Side-chain swaps in an antibody Fv against a Bacillota glutaredoxin domain

A loop methionine stood out in the target site, touched by both heavy chain (HC) and light chain (LC) of the starting antibody Fv. The target was a glutaredoxin domain-containing protein from Bacillota. All structures and binding outcomes here were predicted, and none was measured.

Target sequence: MNKVEIYSSDTCGYCQEAKSFFRENNVEYIEHNISKDMEARKELMKKGYMSVPVIVINEEEIVGFNKEKIASALNL

Starting design: VH: QVQLVQSGAEVKKPGASVKVSCKASGYTSTNVLINWMRQAPGQGLEWMGLIQPADGETTYADKFQGRVTFTLDTSISTAYMELSRLRSDDTAVYYCARFKLLDPEEQYWGQGTLVTVSS VL: DVVMTQSPLSLPVTLGQPASISCRSSQSLQIEPARTQLHWYLQKPGQSPQLLIYLASKRLSGVPDRFSGSGSGTDFTLKISRVEAEDVGVYYCMQDIKFPITFGQGTKLEIK

Structure prediction before any mutation:
């Protein structure tokens, strides 16, 4: 099935919207909160980003809560 | 209040190395990124990379990979940028800047360090 | 790399008149519907760059309200409603959505 990850922070409103979208569509996901997890922060920056949300669906990196792109990657 | 103070101007010959220091007086947060930029005379700003003080992890712009090293001495709140195998086109003002992760409004820049490379 | 292109590169302005500076990015800088990773700096003669506008349109505390930023996606504008002598310097746009961090070429504002 799809491997879904979200890089988030404590203060990210659109991270909450993204997580709600996943729950509404019964999508399991792994949250990497860069405010609390230093390794998550390192991984995000190794990917080349310093802002959240960044959503990874399988191997596709989606910057921001782009609902259309996310739905397409999930075949929703 | 956070202030960044850089070491003084340097004159170097081609082939030498230079090490610029950047001391943060006051408070240091775990969510900061110490960036290094340079600006050749009459030219624009160029990002060289950054170091994360929390764990020492570095990111280098491709152009400088292999010639630049960022280090940190946490005991004296000082970051360093060392650039090796200097060429005349490395003549520039070098800046350190403290950015805060996710909070772009919190930025502090050093005063700049002129490095002149001449024979 | 995200390429940042400013225009004009040289901007002579009559004191008290408006000024407008354009910045265009090679990729979208928008990470959220209301959040764009585009920032504007002023470098006054002999000084370090100083932040004016962050996230495309938010004025840093202490920056006069004659400065405003607008735009989204890939096209951005910095406006000065009435240019004052203290506004002289080089203006840069900068993106931090993706490494490497990149700057526009700079726009030199001068009083003519």

Numbering runs sequentially along each chain. Binder residues are marked HC or LC, and unmarked residues, such as that methionine, Met50, belong to the target.

(1) HC Thr30Tyr changed a CDR-H1 residue whose backbone hydrogen-bonded to Arg41. Against the starting design, predicted binding was a tie, and the swap was not kept. The tyrosine only grazed Arg41, while LC Glu32 gained a hydrogen bond to the Tyr14 backbone and LC Gln37 settled against Ser51. These shifts may have offset one another.

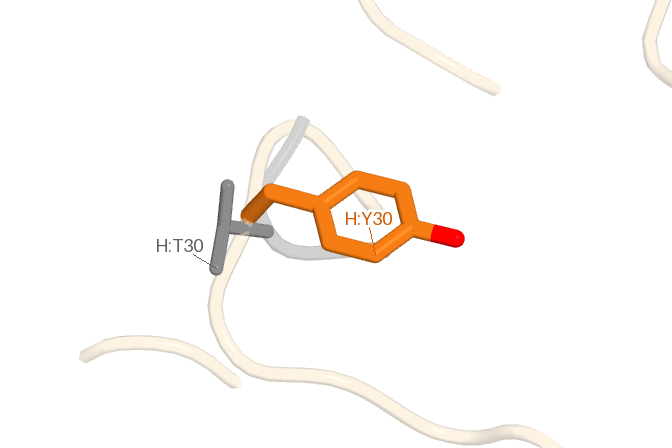
HC Thr30Tyr is shown with the old side chain gray and the new one orange, and no target residue (blue in other close-ups) lies near enough to appear. These views use one predicted model apiece and draw its polar contacts as dashes; the description keeps to bonds found in a majority of the models.

(2) LC Phe99Val removed a CDR-L3 ring that lay against Met45, Gly48 and Met50. Predicted binding to the target was lower, so the phenylalanine stayed. Valine preserved the backbone hydrogen bond with Gly48 but did not reach Met45, and LC Gln37 lost its bond to Ser51. The smaller side chain probably could not span both methionines.

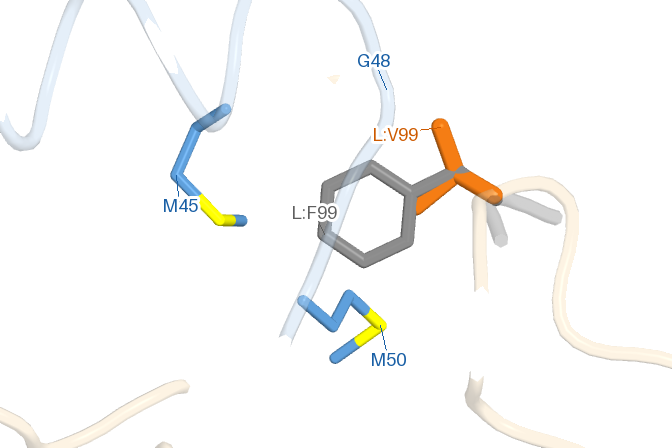
LC Phe99Val is shown with Met45, Gly48 and Met50.

(3) HC Leu102Ile altered the CDR-H3 residue resting on Ile34, Ser51 and Val52. The computed effect was unfavorable for binding, and the swap was dropped. The variant could not be placed reliably on the target, so no contacts were available to explain the result.

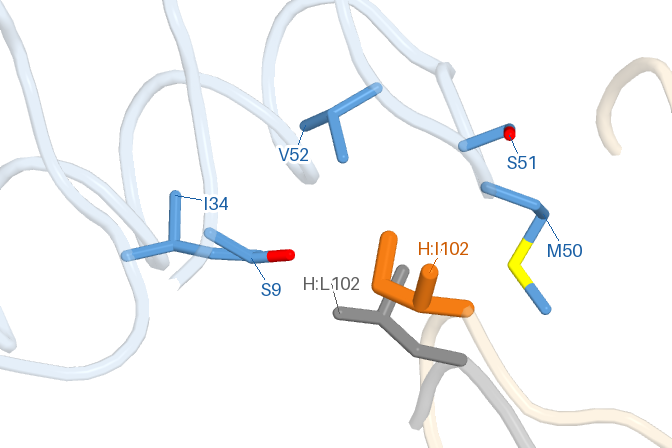
HC Leu102Ile is shown with Ser9, Ile34, Met50, Ser51 and Val52.

(4) LC Ile101Leu moved a branch point in a CDR-L3 side chain touching Met50. It left the Fv a stronger predicted binder, and this variant became the best design so far. The leucine only brushed Met50, but HC Leu33 now reached that residue, while HC Leu50 left Met45. The benefit may have come from repacking around the methionines.

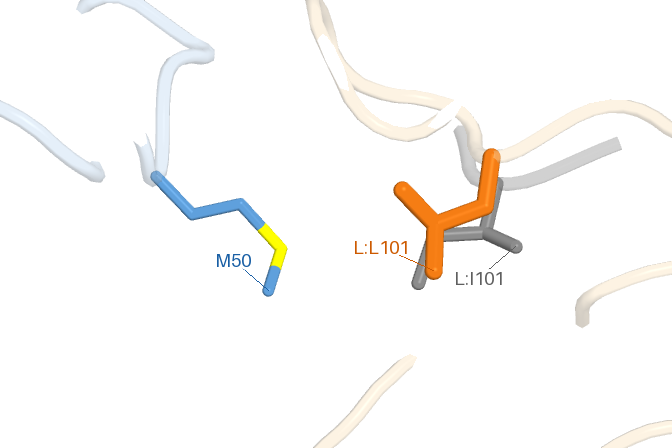
LC Ile101Leu is shown beside Met50.

(5) HC Gln52Ile replaced a CDR-H2 residue lying against Met45. Modelled binding after the swap was weaker, and the glutamine was retained. Isoleucine still touched Met45 and HC Leu50 returned to it, so the contacts did not explain the decline. Possibly a polar group suited the surroundings of Arg41, to which the glutamine had hydrogen-bonded in the starting design.

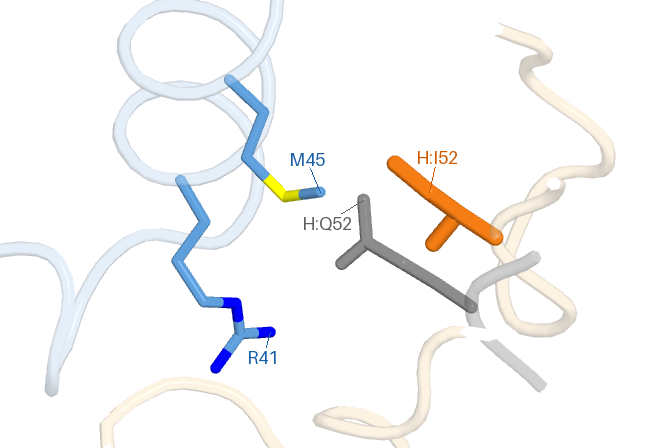
HC Gln52Ile is shown with Arg41 and Met45.

(6) LC Ala34Asp put an acid at a CDR-L1 position with no consistent target contact. Against the best design so far, the predicted advantage went to the variant, which was carried forward. The aspartate leaned on Tyr14 and hydrogen-bonded to it, although HC Leu33 slipped off Met50. Tyrosine can donate a hydrogen bond to a carboxylate, and this new anchor likely accounted for the gain.

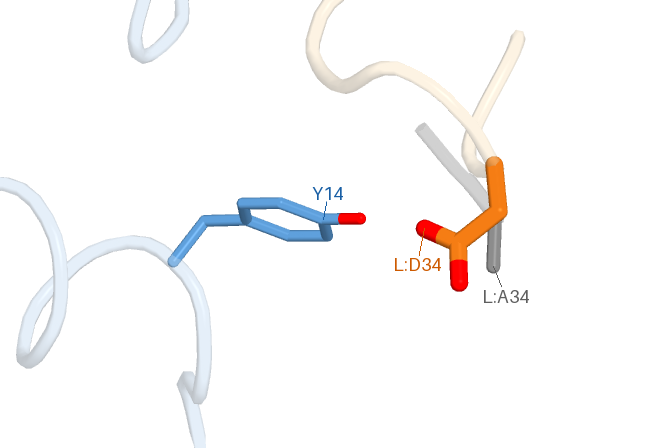
LC Ala34Asp is shown beside Tyr14.

(7) HC Lys100Ala shortened a CDR-H3 residue that had no consistent target contact. Computed binding was lower, and the lysine stayed. Alanine also made no lasting contact, but LC Ile31 left Ser51 and Val52, and LC Asp96 left Met50. Meanwhile HC Leu33 reached Met50, and LC Glu32 reached Gly64 and Phe65. These mixed changes gave no clear cause, though the lysine may have supported the loop's shape.

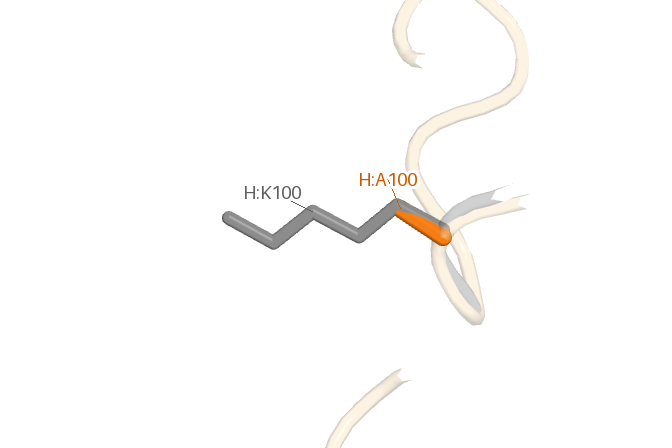
HC Lys100Ala is shown with no target residue close enough to draw.

(8) LC Gln37Leu exchanged a CDR-L1 amide, hydrogen-bonded to Ser51, for a nonpolar side chain. The predicted effect was highly favorable for binding, making this variant the best design so far. Leucine scarcely met Ser51, and LC Ile31 left Ser51 and Val52. However, LC Glu32 now lay on Gly64 and hydrogen-bonded to the Phe65 backbone, and HC Gln52 bonded to Arg41. Releasing Ser51 perhaps let the loop seat better, although a similar shift in variant 7 had accompanied a decline.

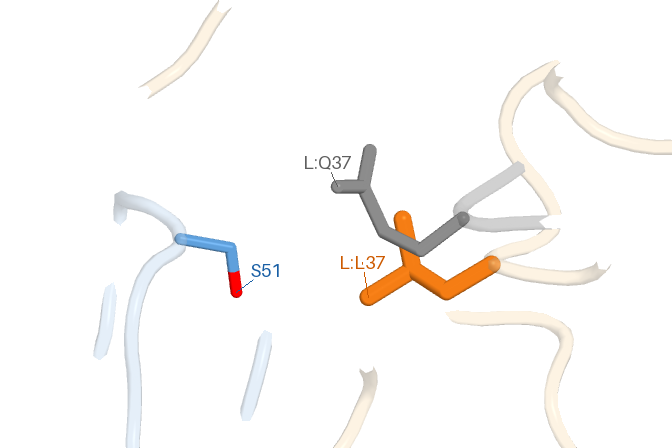
LC Gln37Leu is shown beside Ser51.

(9) LC Glu32Ile replaced the CDR-L1 acid that touched Tyr14, Gly64 and Phe65 and bonded to the Phe65 backbone. It left the Fv a much weaker predicted binder and was discarded. Isoleucine rested on Tyr14 and Pro53, and LC Ile31 formed a backbone hydrogen bond with Phe65. That apparently could not make up for losing the glutamate's bond, along with those from LC Asp34 to Tyr14 and from LC Arg35 to the Val52 backbone.

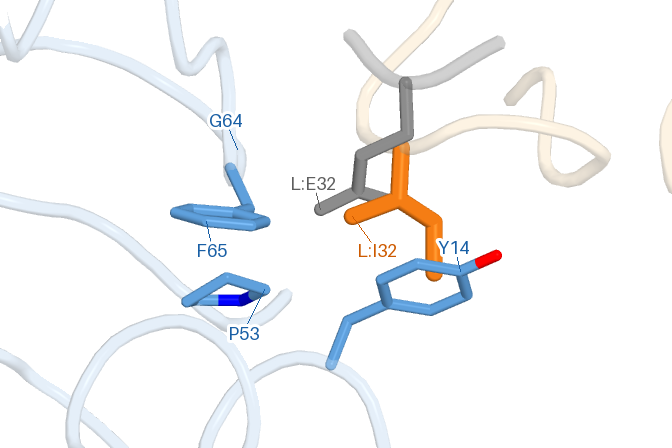
LC Glu32Ile is shown with Tyr14, Pro53, Gly64 and Phe65.

(10) LC Glu32Ser put a short polar side chain in place of the same glutamate. Predicted binding after the swap was weaker, so the glutamate remained. Serine touched only Tyr14, and the hydrogen bonds from LC Arg35 to Val52 and from HC Gln52 to Arg41 disappeared. Its hydroxyl probably lacked the reach to engage the Phe65 backbone.

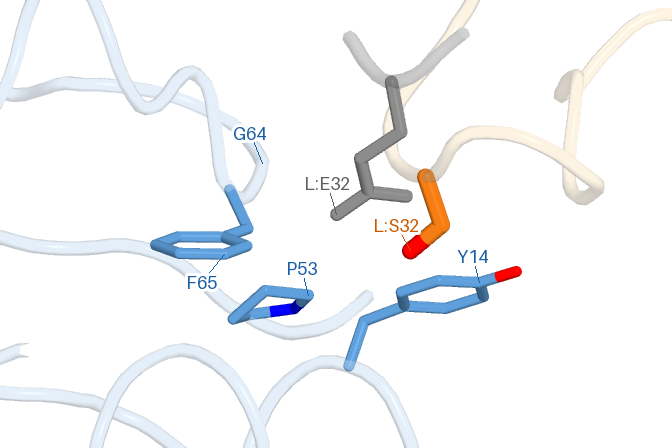
LC Glu32Ser is shown with Tyr14, Pro53, Gly64 and Phe65.

(11) LC Lys98Tyr changed a CDR-L3 residue lying against Tyr49. In predicted binding, the best design so far held a large advantage and was retained. The tyrosine touched both Tyr49 and Val63, while LC Asp96 lost Met50. These contacts hardly explained so large a drop, but the lysine's charge or flexibility may have mattered.

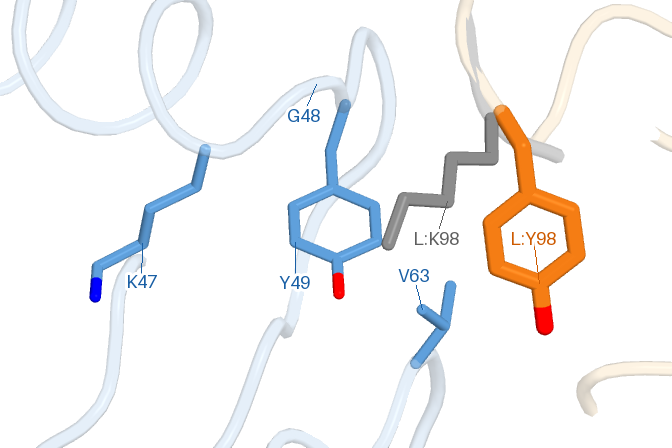
LC Lys98Tyr is shown with Lys47, Gly48, Tyr49 and Val63.

(12) LC Glu32Phe substituted a ring for the glutamate bonded to the Phe65 backbone. Modelled binding was lower, and the swap was not kept. The ring touched Tyr14, Pro53 and Phe65 but offered no side-chain hydrogen bond, and LC Arg35 again lost Val52. Like isoleucine and serine, it seemed unable to replace a carboxylate reaching the target backbone.

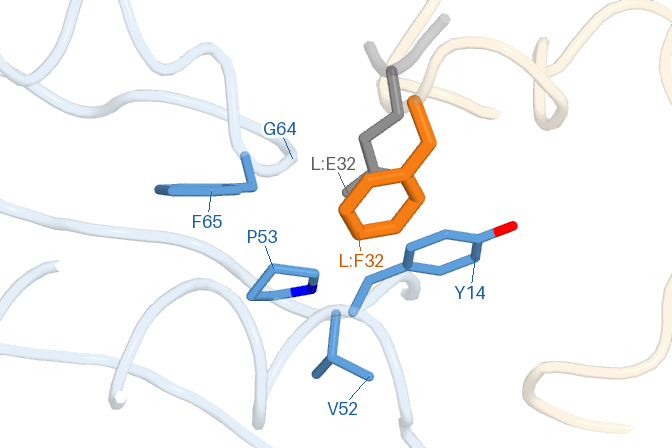
LC Glu32Phe is shown with Tyr14, Val52, Pro53, Gly64 and Phe65.

(13) LC Asp96Thr removed the charge from a CDR-L3 residue touching Met50. The computed effect was about neutral for binding, and the aspartate stayed. Threonine maintained the contact, which suggested that Met50 did not need a charged neighbor here.

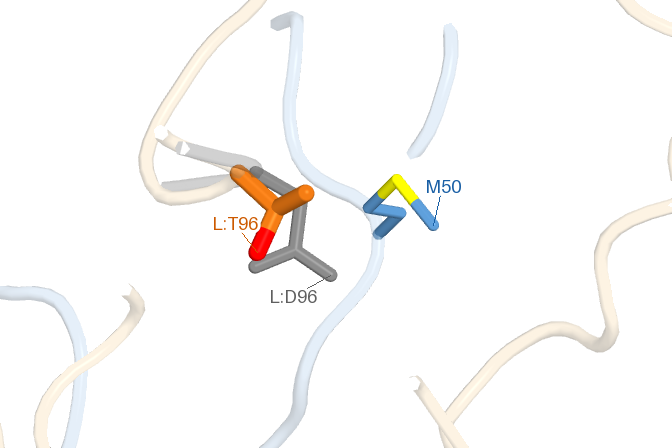
LC Asp96Thr is shown beside Met50.

(14) HC Ala54Leu enlarged a CDR-H2 residue that only skimmed Met38. It left the Fv about as good a predicted binder and was not adopted. Leucine made fuller contact with Met38, but HC Asp55 lost that residue, so one contact may simply have replaced another.

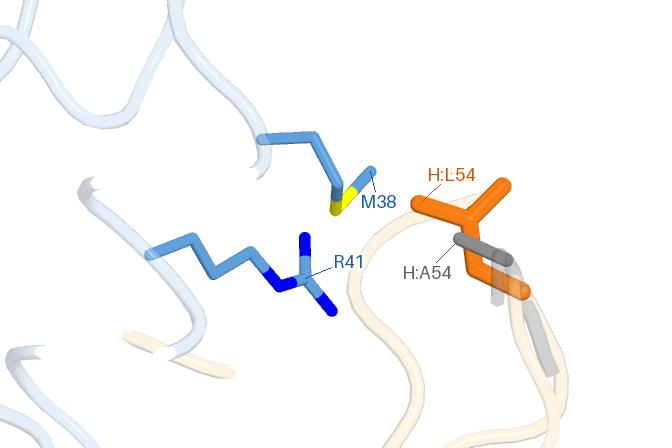
HC Ala54Leu is shown with Met38 and Arg41.

(15) HC Glu57Gln neutralized a CDR-H2 residue salt-bridged to Lys42. Expected binding after the swap was about the same, and the glutamate stayed. Glutamine still lay against Lys42 without the bridge. The ion pair probably added little, as is common where water competes for the charges.

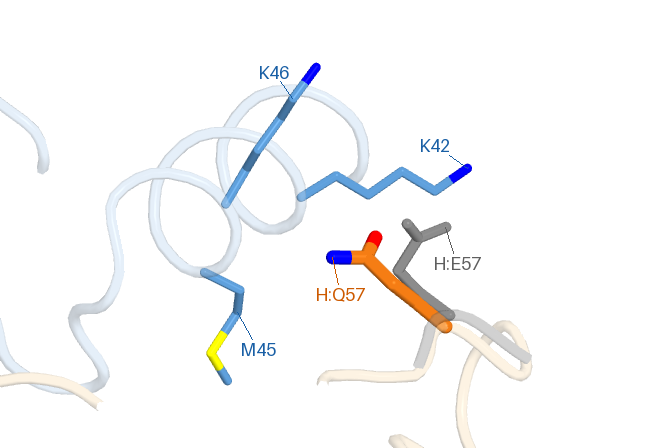
HC Glu57Gln is shown with Lys42, Met45 and Lys46.

(16) HC Asn31Asp added a charge to a CDR-H1 residue hydrogen-bonded to Arg41. Against the best design so far, predicted binding was roughly tied, so the asparagine remained. Aspartate formed a salt bridge with Arg41, but the cost of stripping water from the charge may have cancelled the added attraction.

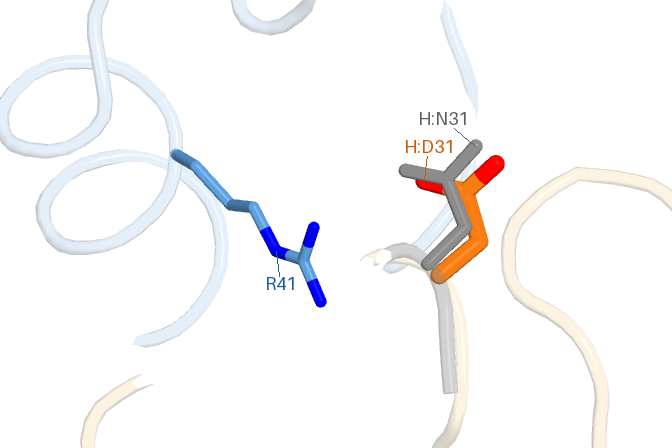
HC Asn31Asp is shown beside Arg41.

The best design overall was variant 8, which combined LC Ile101Leu, LC Ala34Asp and LC Gln37Leu. It was predicted to bind far better than the starting design, and its interface was modelled with confidence.

Final design: VH: QVQLVQSGAEVKKPGASVKVSCKASGYTSTNVLINWMRQAPGQGLEWMGLIQPADGETTYADKFQGRVTFTLDTSISTAYMELSRLRSDDTAVYYCARFKLLDPEEQYWGQGTLVTVSS VL: DVVMTQSPLSLPVTLGQPASISCRSSQSLQIEPDRTLLHWYLQKPGQSPQLLIYLASKRLSGVPDRFSGSGSGTDFTLKISRVEAEDVGVYYCMQDIKFPLTFGQGTKLEIK

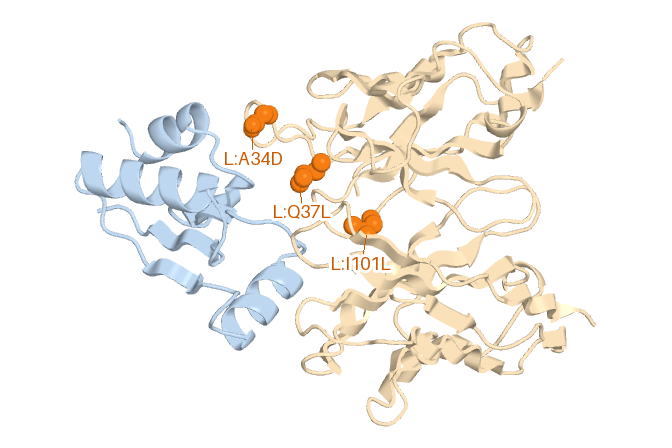
The whole final complex is shown with the target pale blue, the binder pale orange and the side chains that differ from the start as orange spheres.

The predictions favored hydrophobic cover for Met45, Met50 and the adjoining loop, with the ring of LC Phe99 and leucine rather than isoleucine at LC 101 and HC 102. HC Leu33 and HC Leu101 also covered this patch but were never varied. In CDR-L1 they favored acids able to accept hydrogen bonds, LC Glu32 for the Phe65 backbone and LC Asp34 for Tyr14, together with nonpolar LC Leu37 near Ser51. They also favored keeping polar HC Gln52 by Arg41 and Met45, LC Lys98 against Tyr49, and HC Lys100 despite its lack of direct contact.

The changes to avoid, by these predictions, were shrinking LC Phe99 or HC Lys100, putting tyrosine at LC 98 or isoleucine at HC 52 or HC 102, and trading LC Glu32 for a short or nonpolar side chain. Adding a salt bridge to Arg41, removing the one to Lys42 or adding bulk near Met38 made little computed difference.